# A helical minibinder against a Bacteroidota lipocalin-like protein

The binder covers a patch of beta strands and adjoining loops on a lipocalin-like domain-containing protein from Bacteroidota. This surface mixes aromatic and other nonpolar side chains with several charged ones. All structures and binding outcomes here come from computation, and none has been measured experimentally.

Target sequence: MKKLLIAIAVVGLMYSCGGSSQKPQEEPKADSTLIADTHNARTSLDYMGSYTGKLPTASGEGMNITIELGDSTFVKKTQYVGKKETFEEKGKYSWNNEGNTVILDGIKDAPSKYFVGENTLTQLDMEGNRITGDMAELYVLKKQ

Starting binder, 64 residues: SEEEVLKELKLIDIEIGYLIRKKLREAETVEEYKKAVQILKDFDNPKFDDVVKKFEEIIEELEQ

Modelled complex:
């Protein structure tokens, strides 16, 4: 069986900004464990469970997303409206420093950050900001 | 190159670009590669036509 390795070889040149030395949300969790008195979604909300929503897409009629949050694991399923294929991602999630946003580890070049509300997850843009405007409500997934 | 085609796809739809890249990375045979490209074709969206054609050229190279 011939392994399709062509794409892997190109990745090295896209490595121009030294991504390994970036400081996104890599804050040590030790500070959180040493100072345990925080009032945020991580400490105060019942965030584990299954969330669904129909979100806008740049191409087509939208996508149905399901995100299941476990203790530290996620399962994300995506199905574009009217299409048969279902995409599934599994992995671990982490919290931002404020304890109000979950980050789905391993999803790096697509939206991976979700603000945690009461029985909701709100998909954030690639920079972690809320999507604003008339369509902002469409990025909310509701707990089942 | 495949990477350039995937970059074009991401500019059209970042979610599709990510998901198709993942499928292509997981493909161990040309047949699996074709199936991943077929998913994109099944969207039946003219915005993807140029990208699909470029992937089909890559498939032709892999079959030689």
């Amino acid at each position: 069986m011939k392994k399709l390795l062509i794409a892997i070889a190109v990745v090295g040149l896209m490595y121009s900004c030294g991504g390994s030395s970036q400081k996104p949300q890599e804050e040590p969790k030790a500070d959180s464990t040493l100072i345990a008195d925080t009032h945020n979604a991580r400490t105060s909300l019942d965030y584990m469970g299954s969330y669904t929503g129909k979100l806008p897409t740049a191409s087509g009629e939208g996508m149905n997303i399901t995100i299941e949050l476990g203790d530290s694991t996620f399962v994300k399923k995506t199905q574009y409206v009217g299409k048969k294929e279902t995409f599934e991602e599994k992995g671990k999630y982490s919290w931002n420093n404020e304890g109000n946003t979950v980050i789905l580890d391993g999803i790096k070049d697509a939206p991976s950050k979700y603000f945690v509300g009461e029985n909701t997850l709100t998909q954030l843009d690639m920079e972690g900001n809320r999507i604003t405007g008339d369509m902002a409500e469409l990025y909310v997934l509701k707990k089942q | 190159s495949e990477e350039e085609v995937l970059k074009e796809l991401k500019l059209i739809d970042i979610e599709i670009g990510y998901l198709i890249r993942k499928k292509l990375r997981e493909a161990e045979t040309v047949e699996e590669y074709k199936k991943a490209v077929q998913i994109l074709k099944d969207f039946d969206n003219p915005k993807f036509d140029d990208v699909v054609k470029k992937f089909e050229e890559i498939i032709e190279e892999l079959e030689q």

The binder's helix 2 lies across target strand residues M63, T78, Y80, F87 and E89. Each design is made from the best design so far and compared with it, beginning with the starting binder.

## Helix 2 and the binder's loops

Y18->Q brings a large predicted decline in affinity from the starting binder. Binder Y18, on helix 2, hydrogen bonds to target E89 and rests against E89, I107 and A110. The glutamine variant cannot be placed reliably on the target. Glutamine can still form hydrogen bonds, so the ring's reach and broad surface may be what is missed.

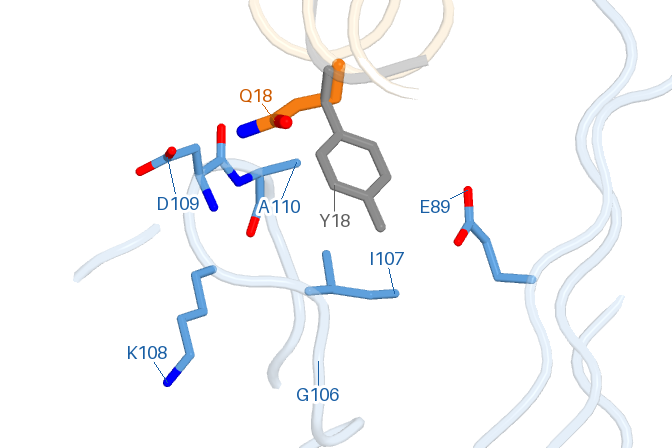
Y18->Q overlaid on the earlier pose, with the old side chain gray, the new one orange and target residues, including E89, I107 and A110, blue. Only one of the repeated predictions is pictured each time, with dashes for its possible hydrogen bonds; only those that persist from model to model count as bonds in the text.

Looking at N45->R, the predicted effect on binding is strongly unfavorable. Binder N45 sits in a loop and only grazes target S59, and with arginine no dependable binding mode emerges. A long, charged side chain might crowd this spot, but so faint a contact does not explain the loss.

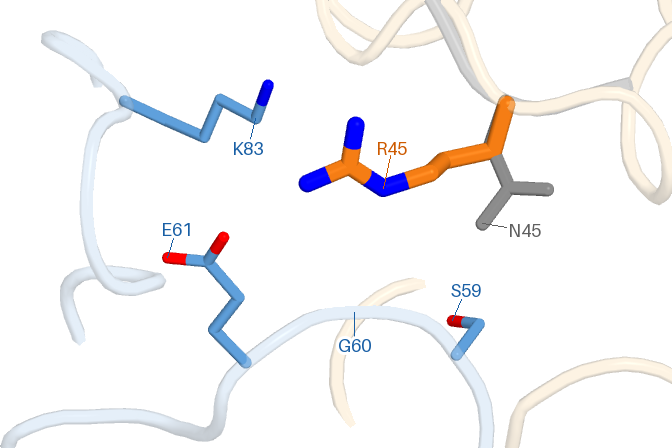
N45->R overlaid on the earlier pose, near target S59, G60, E61 and K83.

For E15->K + I16->K, predicted affinity is sharply down. On helix 2, binder E15 lies against target M63 and P111, while I16 touches target Y80 and hydrogen bonds to it through the backbone. The variant's placement is uncertain. Lysines probably suit this largely nonpolar patch poorly, though this design cannot separate their effects.

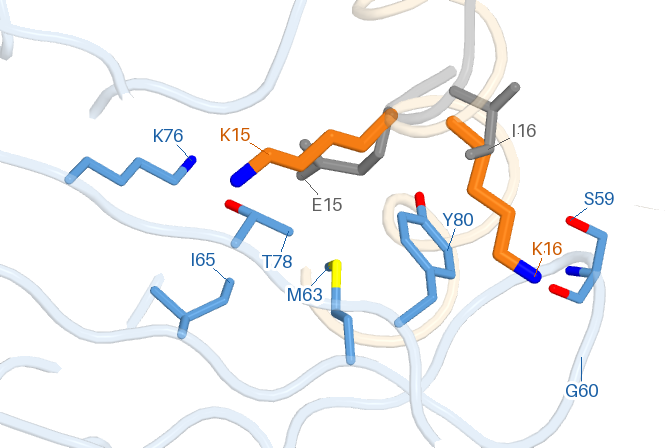
E15->K + I16->K overlaid on the earlier pose, near target M63, K76, T78 and Y80.

After E15->K alone, the binder is expected to bind far more loosely. No trustworthy arrangement replaces the glutamate's contacts with target M63 and P111, so this mutation is damaging even with I16 intact. One possible reason is that it brings a positive charge near target K76.

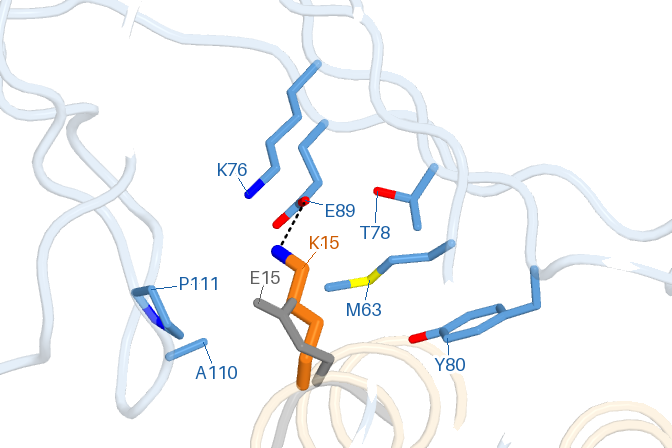
E15->K with target M63, K76, Y80 and P111.

The E28->Y + I39->V variant has much lower predicted affinity than the best design so far. Binder E28, in a loop, just brushes target K3, and I39 on helix 3 leans on target E85. The modelled complex becomes unreliable. The added ring, the shortened helix 3 side chain or both could be responsible.

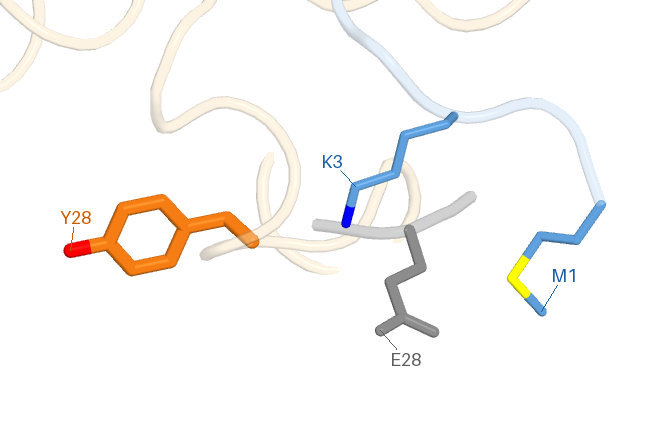
E28->Y overlaid on the earlier pose, beside target M1 and K3.

## Along helix 2 and past its end

Given L19->F + K23->W, the design is expected to fall short of the best design so far. Binder F19 keeps leucine's contacts with target T78 and F87 and also reaches E89. Binder W23 still meets F87 but loses lysine's salt bridge to target E85. Elsewhere, binder I14 gains contact with target P111, and binder F43 with F87. The extra packing may not repay the lost charge pair, although neither mutation is isolated here.

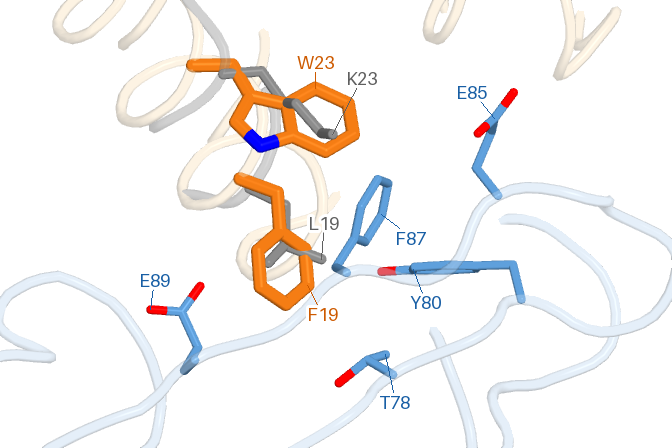
L19->F + K23->W with target T78, E85, F87 and E89.

A27->I gives a steep decline in predicted affinity. Binder A27, in the loop after helix 2, has no lasting contact with the target, yet the isoleucine variant has no convincing bound position. The contacts do not explain this, though a branched side chain might disturb the loop.

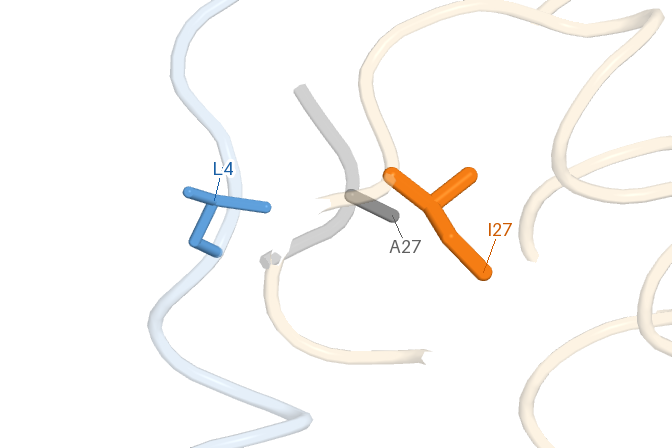
A27->I beside target L4.

For K23->A, the computed verdict on binding is unfavorable. Alanine gives up both the salt bridge to target E85 and the contact with F87, and the binder shifts. New hydrogen bonds link binder D13 to the target A58 backbone and the binder E15 backbone to target Y80, but binder F43 loses its backbone hydrogen bond to target K83. Both designs that replace K23 lose the salt bridge and fare worse, which suggests that this pairing is useful.

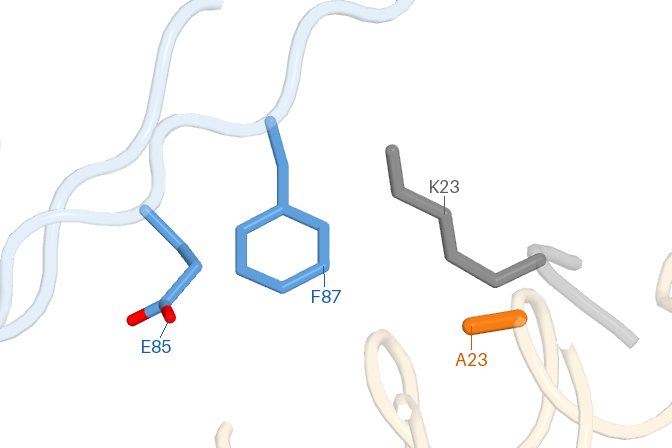
K23->A with target E85 and F87.

With E15->I, predicted affinity is sharply up. Isoleucine keeps the contacts with target M63 and P111 and adds Y80. The binder shifts, so that its I14 leaves target D109 and A110 and its F48 leaves target S59. This site probably prefers a nonpolar side chain, which avoids the cost of removing a charge from water, and that would also fit the poor result with lysine. E15->I is carried forward.

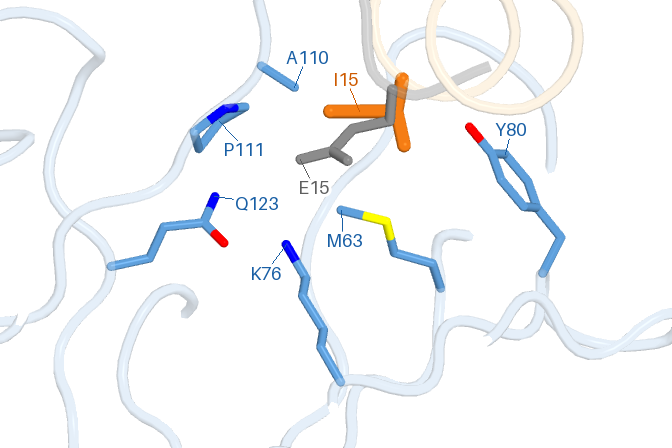
E15->I with target M63, Y80 and P111.

## The strand surface around target Y80, F87 and E89

After L19->M + I39->Q, the binder is predicted to hold much more loosely than the best design so far, which now contains I15. Binder L19 normally sits against target T78 and F87, and I39 against target E85. With both branched side chains exchanged for more flexible ones, the binder cannot be positioned with confidence. Either mutation could be the cause.

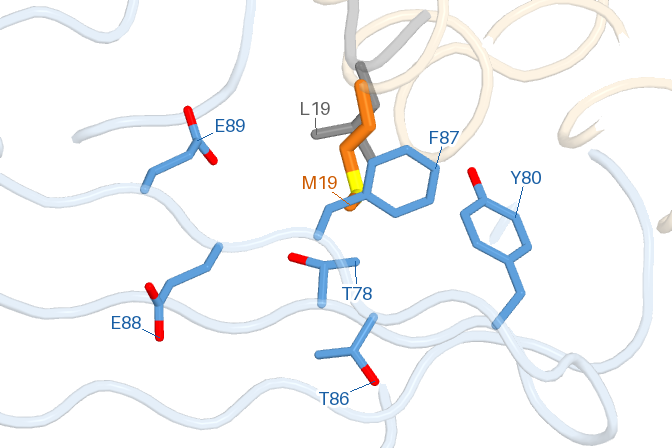
L19->M overlaid on the earlier pose, near target T78, Y80, F87 and E89.

The Y18->I + F43->V design has far lower computed affinity. Binder Y18 hydrogen bonds to target E89 and now lies along I107, K108 and A110. Binder F43, on helix 3, touches target Y80 and K83 and makes a backbone hydrogen bond to K83. Without these rings, no reliable complex emerges. Smaller branched residues probably cannot cover the same surface, but their separate effects are unknown.

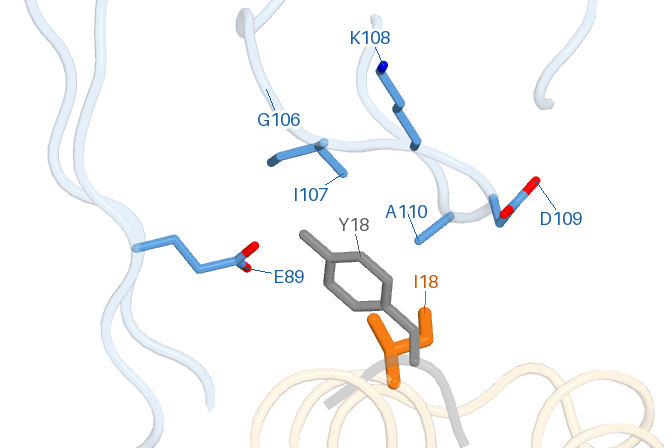
Y18->I overlaid on the earlier pose, near target E89, I107, K108 and A110.

Given L19->M alone, the variant is expected to fall well short of the best design so far. Methionine still touches target F87 but loses T78. The binder moves, and its I16 backbone no longer hydrogen bonds to target Y80. A large loss therefore occurs even without I39->Q. Since methionine is also nonpolar and similar in size, leucine's branched shape seems to matter.

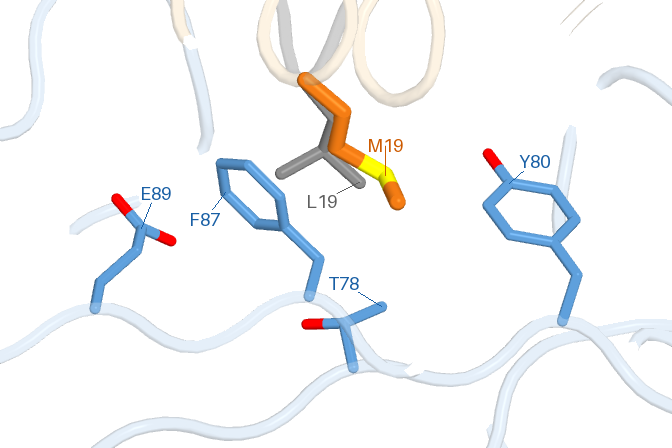
L19->M with target T78, Y80, F87 and E89.

I16->W produces a large drop in predicted affinity. In the best design so far, binder I16 nestles against target Y80 and F87 while its backbone hydrogen bonds to Y80. The tryptophan variant has no well-defined placement, perhaps because its ring is too bulky for the helix to sit this close.

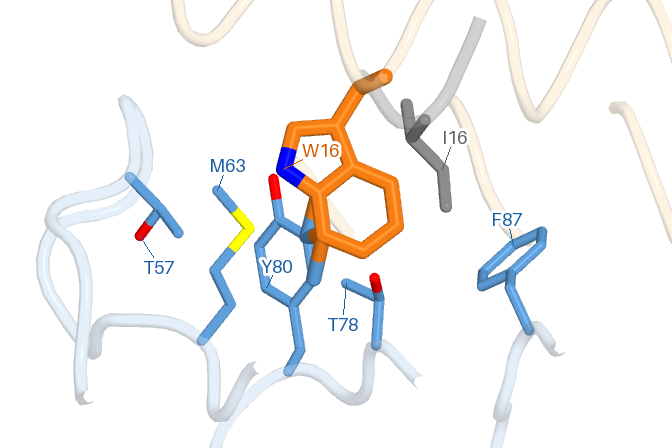
I16->W with target T57, M63, T78, Y80 and F87.

## The target's D109 loop and nearby strands

Looking at K10->R + I59->V, the predicted effect on binding is favorable. Binder K10, on helix 1, hardly reaches target D109, whereas arginine lies against it and hydrogen bonds to its backbone. Binder F48 also regains contact with target S59. Binder position 59, on helix 4, makes no persistent target contact with either side chain. Arginine, with its long reach and hydrogen bond donors, is the likelier contributor, but no design tests it alone. Both mutations are carried forward.

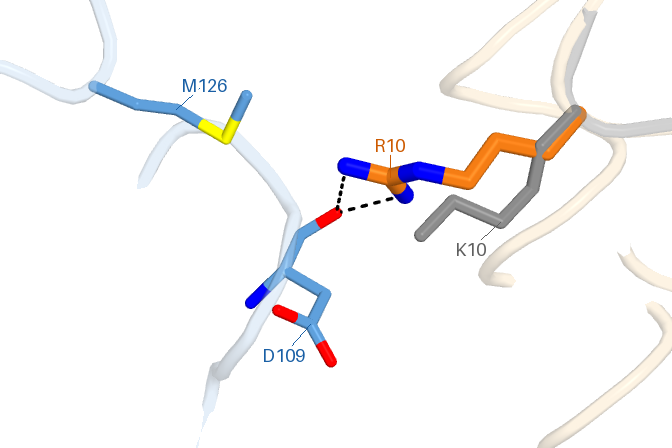
K10->R near target D109 and M126, with the old binder overlaid on the new pose.

With L19->H, modelled affinity is far below that of the best design so far. Histidine retains the contacts with target T78 and F87, touches Y80, and hydrogen bonds to Y80 and E89. Meanwhile, binder D13 loses its hydrogen bond and packing with Y80, though it gains a hydrogen bond to the target A58 backbone. The new bonds may not make up for burying a polar ring where leucine fits and for disturbing D13.

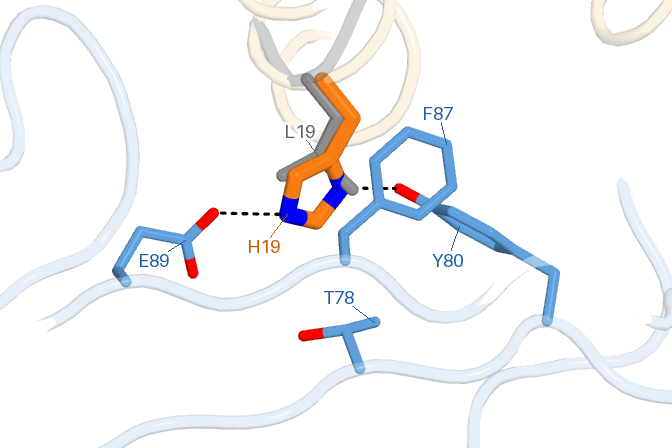
L19->H with target T78, Y80, F87 and E89.

After L19->H + D50->S, the binder is expected to bind much more weakly than the best design so far. Histidine makes the same contacts as in the previous design, and binder position 50, on helix 4, has no stable target contact before or after. Binder K22 and N45 gain hydrogen bonds to the target backbone at E88 and S59, respectively. However, binder D13 again lets go of target Y80, and binder I15 trades its packing against Y80 for a backbone hydrogen bond. D50->S does not appear to rescue the histidine.

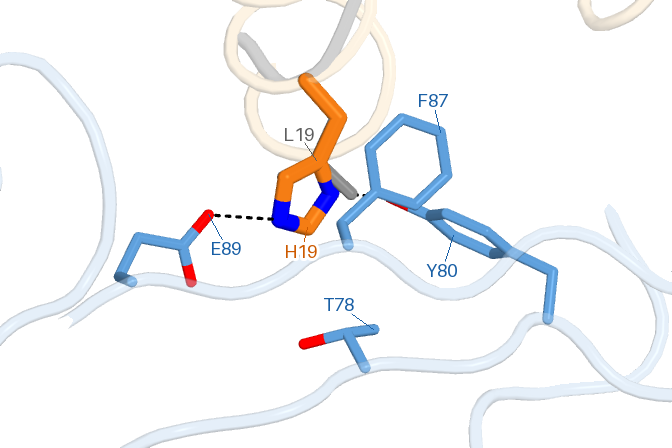
L19->H in the L19->H + D50->S design, with target T78, Y80, F87 and E89.

## The whole interface

The best design overall is K10->R + E15->I + I59->V, which is predicted to bind far better than the starting binder and has a confidently modelled interface.

Final sequence: SEEEVLKELRLIDIIIGYLIRKKLREAETVEEYKKAVQILKDFDNPKFDDVVKKFEEIVEELEQ

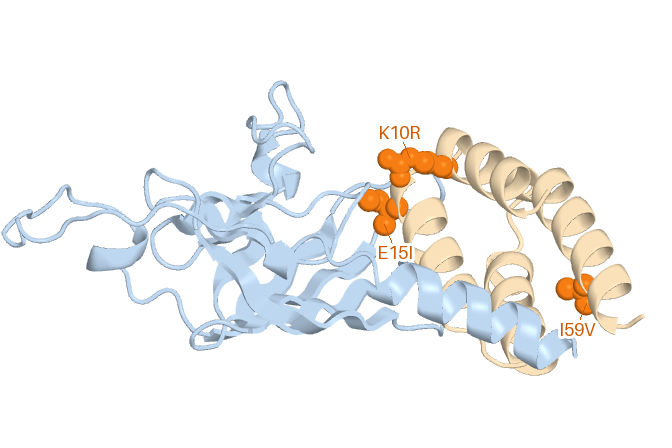
The final complex, with the target pale blue, the binder pale orange and the side chains changed by K10->R + E15->I + I59->V as orange spheres.

The predictions favor branched, nonpolar side chains where helix 2 crosses the target's strands: binder I15 against target M63, Y80 and P111, I16 against Y80 and F87, and L19 against T78 and F87. Isoleucine at 15 is the only gain traced to a single mutation. Beside this core, they favor tyrosine at binder position 18 to span target E89 and the I107 loop, lysine at 23 to pair with target E85, and probably arginine at 10 to reach the target D109 backbone. Binder D13, I39 and F43 also hold contacts in the final model, though their individual contributions are untested.

The predictions argue against a charge at binder position 15, a bulky ring at 16, loss of the ring at 18, and methionine or histidine at 19, even when the replacement adds hydrogen bonds. They also disfavor isoleucine at 27 and arginine at 45, so a loop position with little target contact is not necessarily free to take a larger side chain.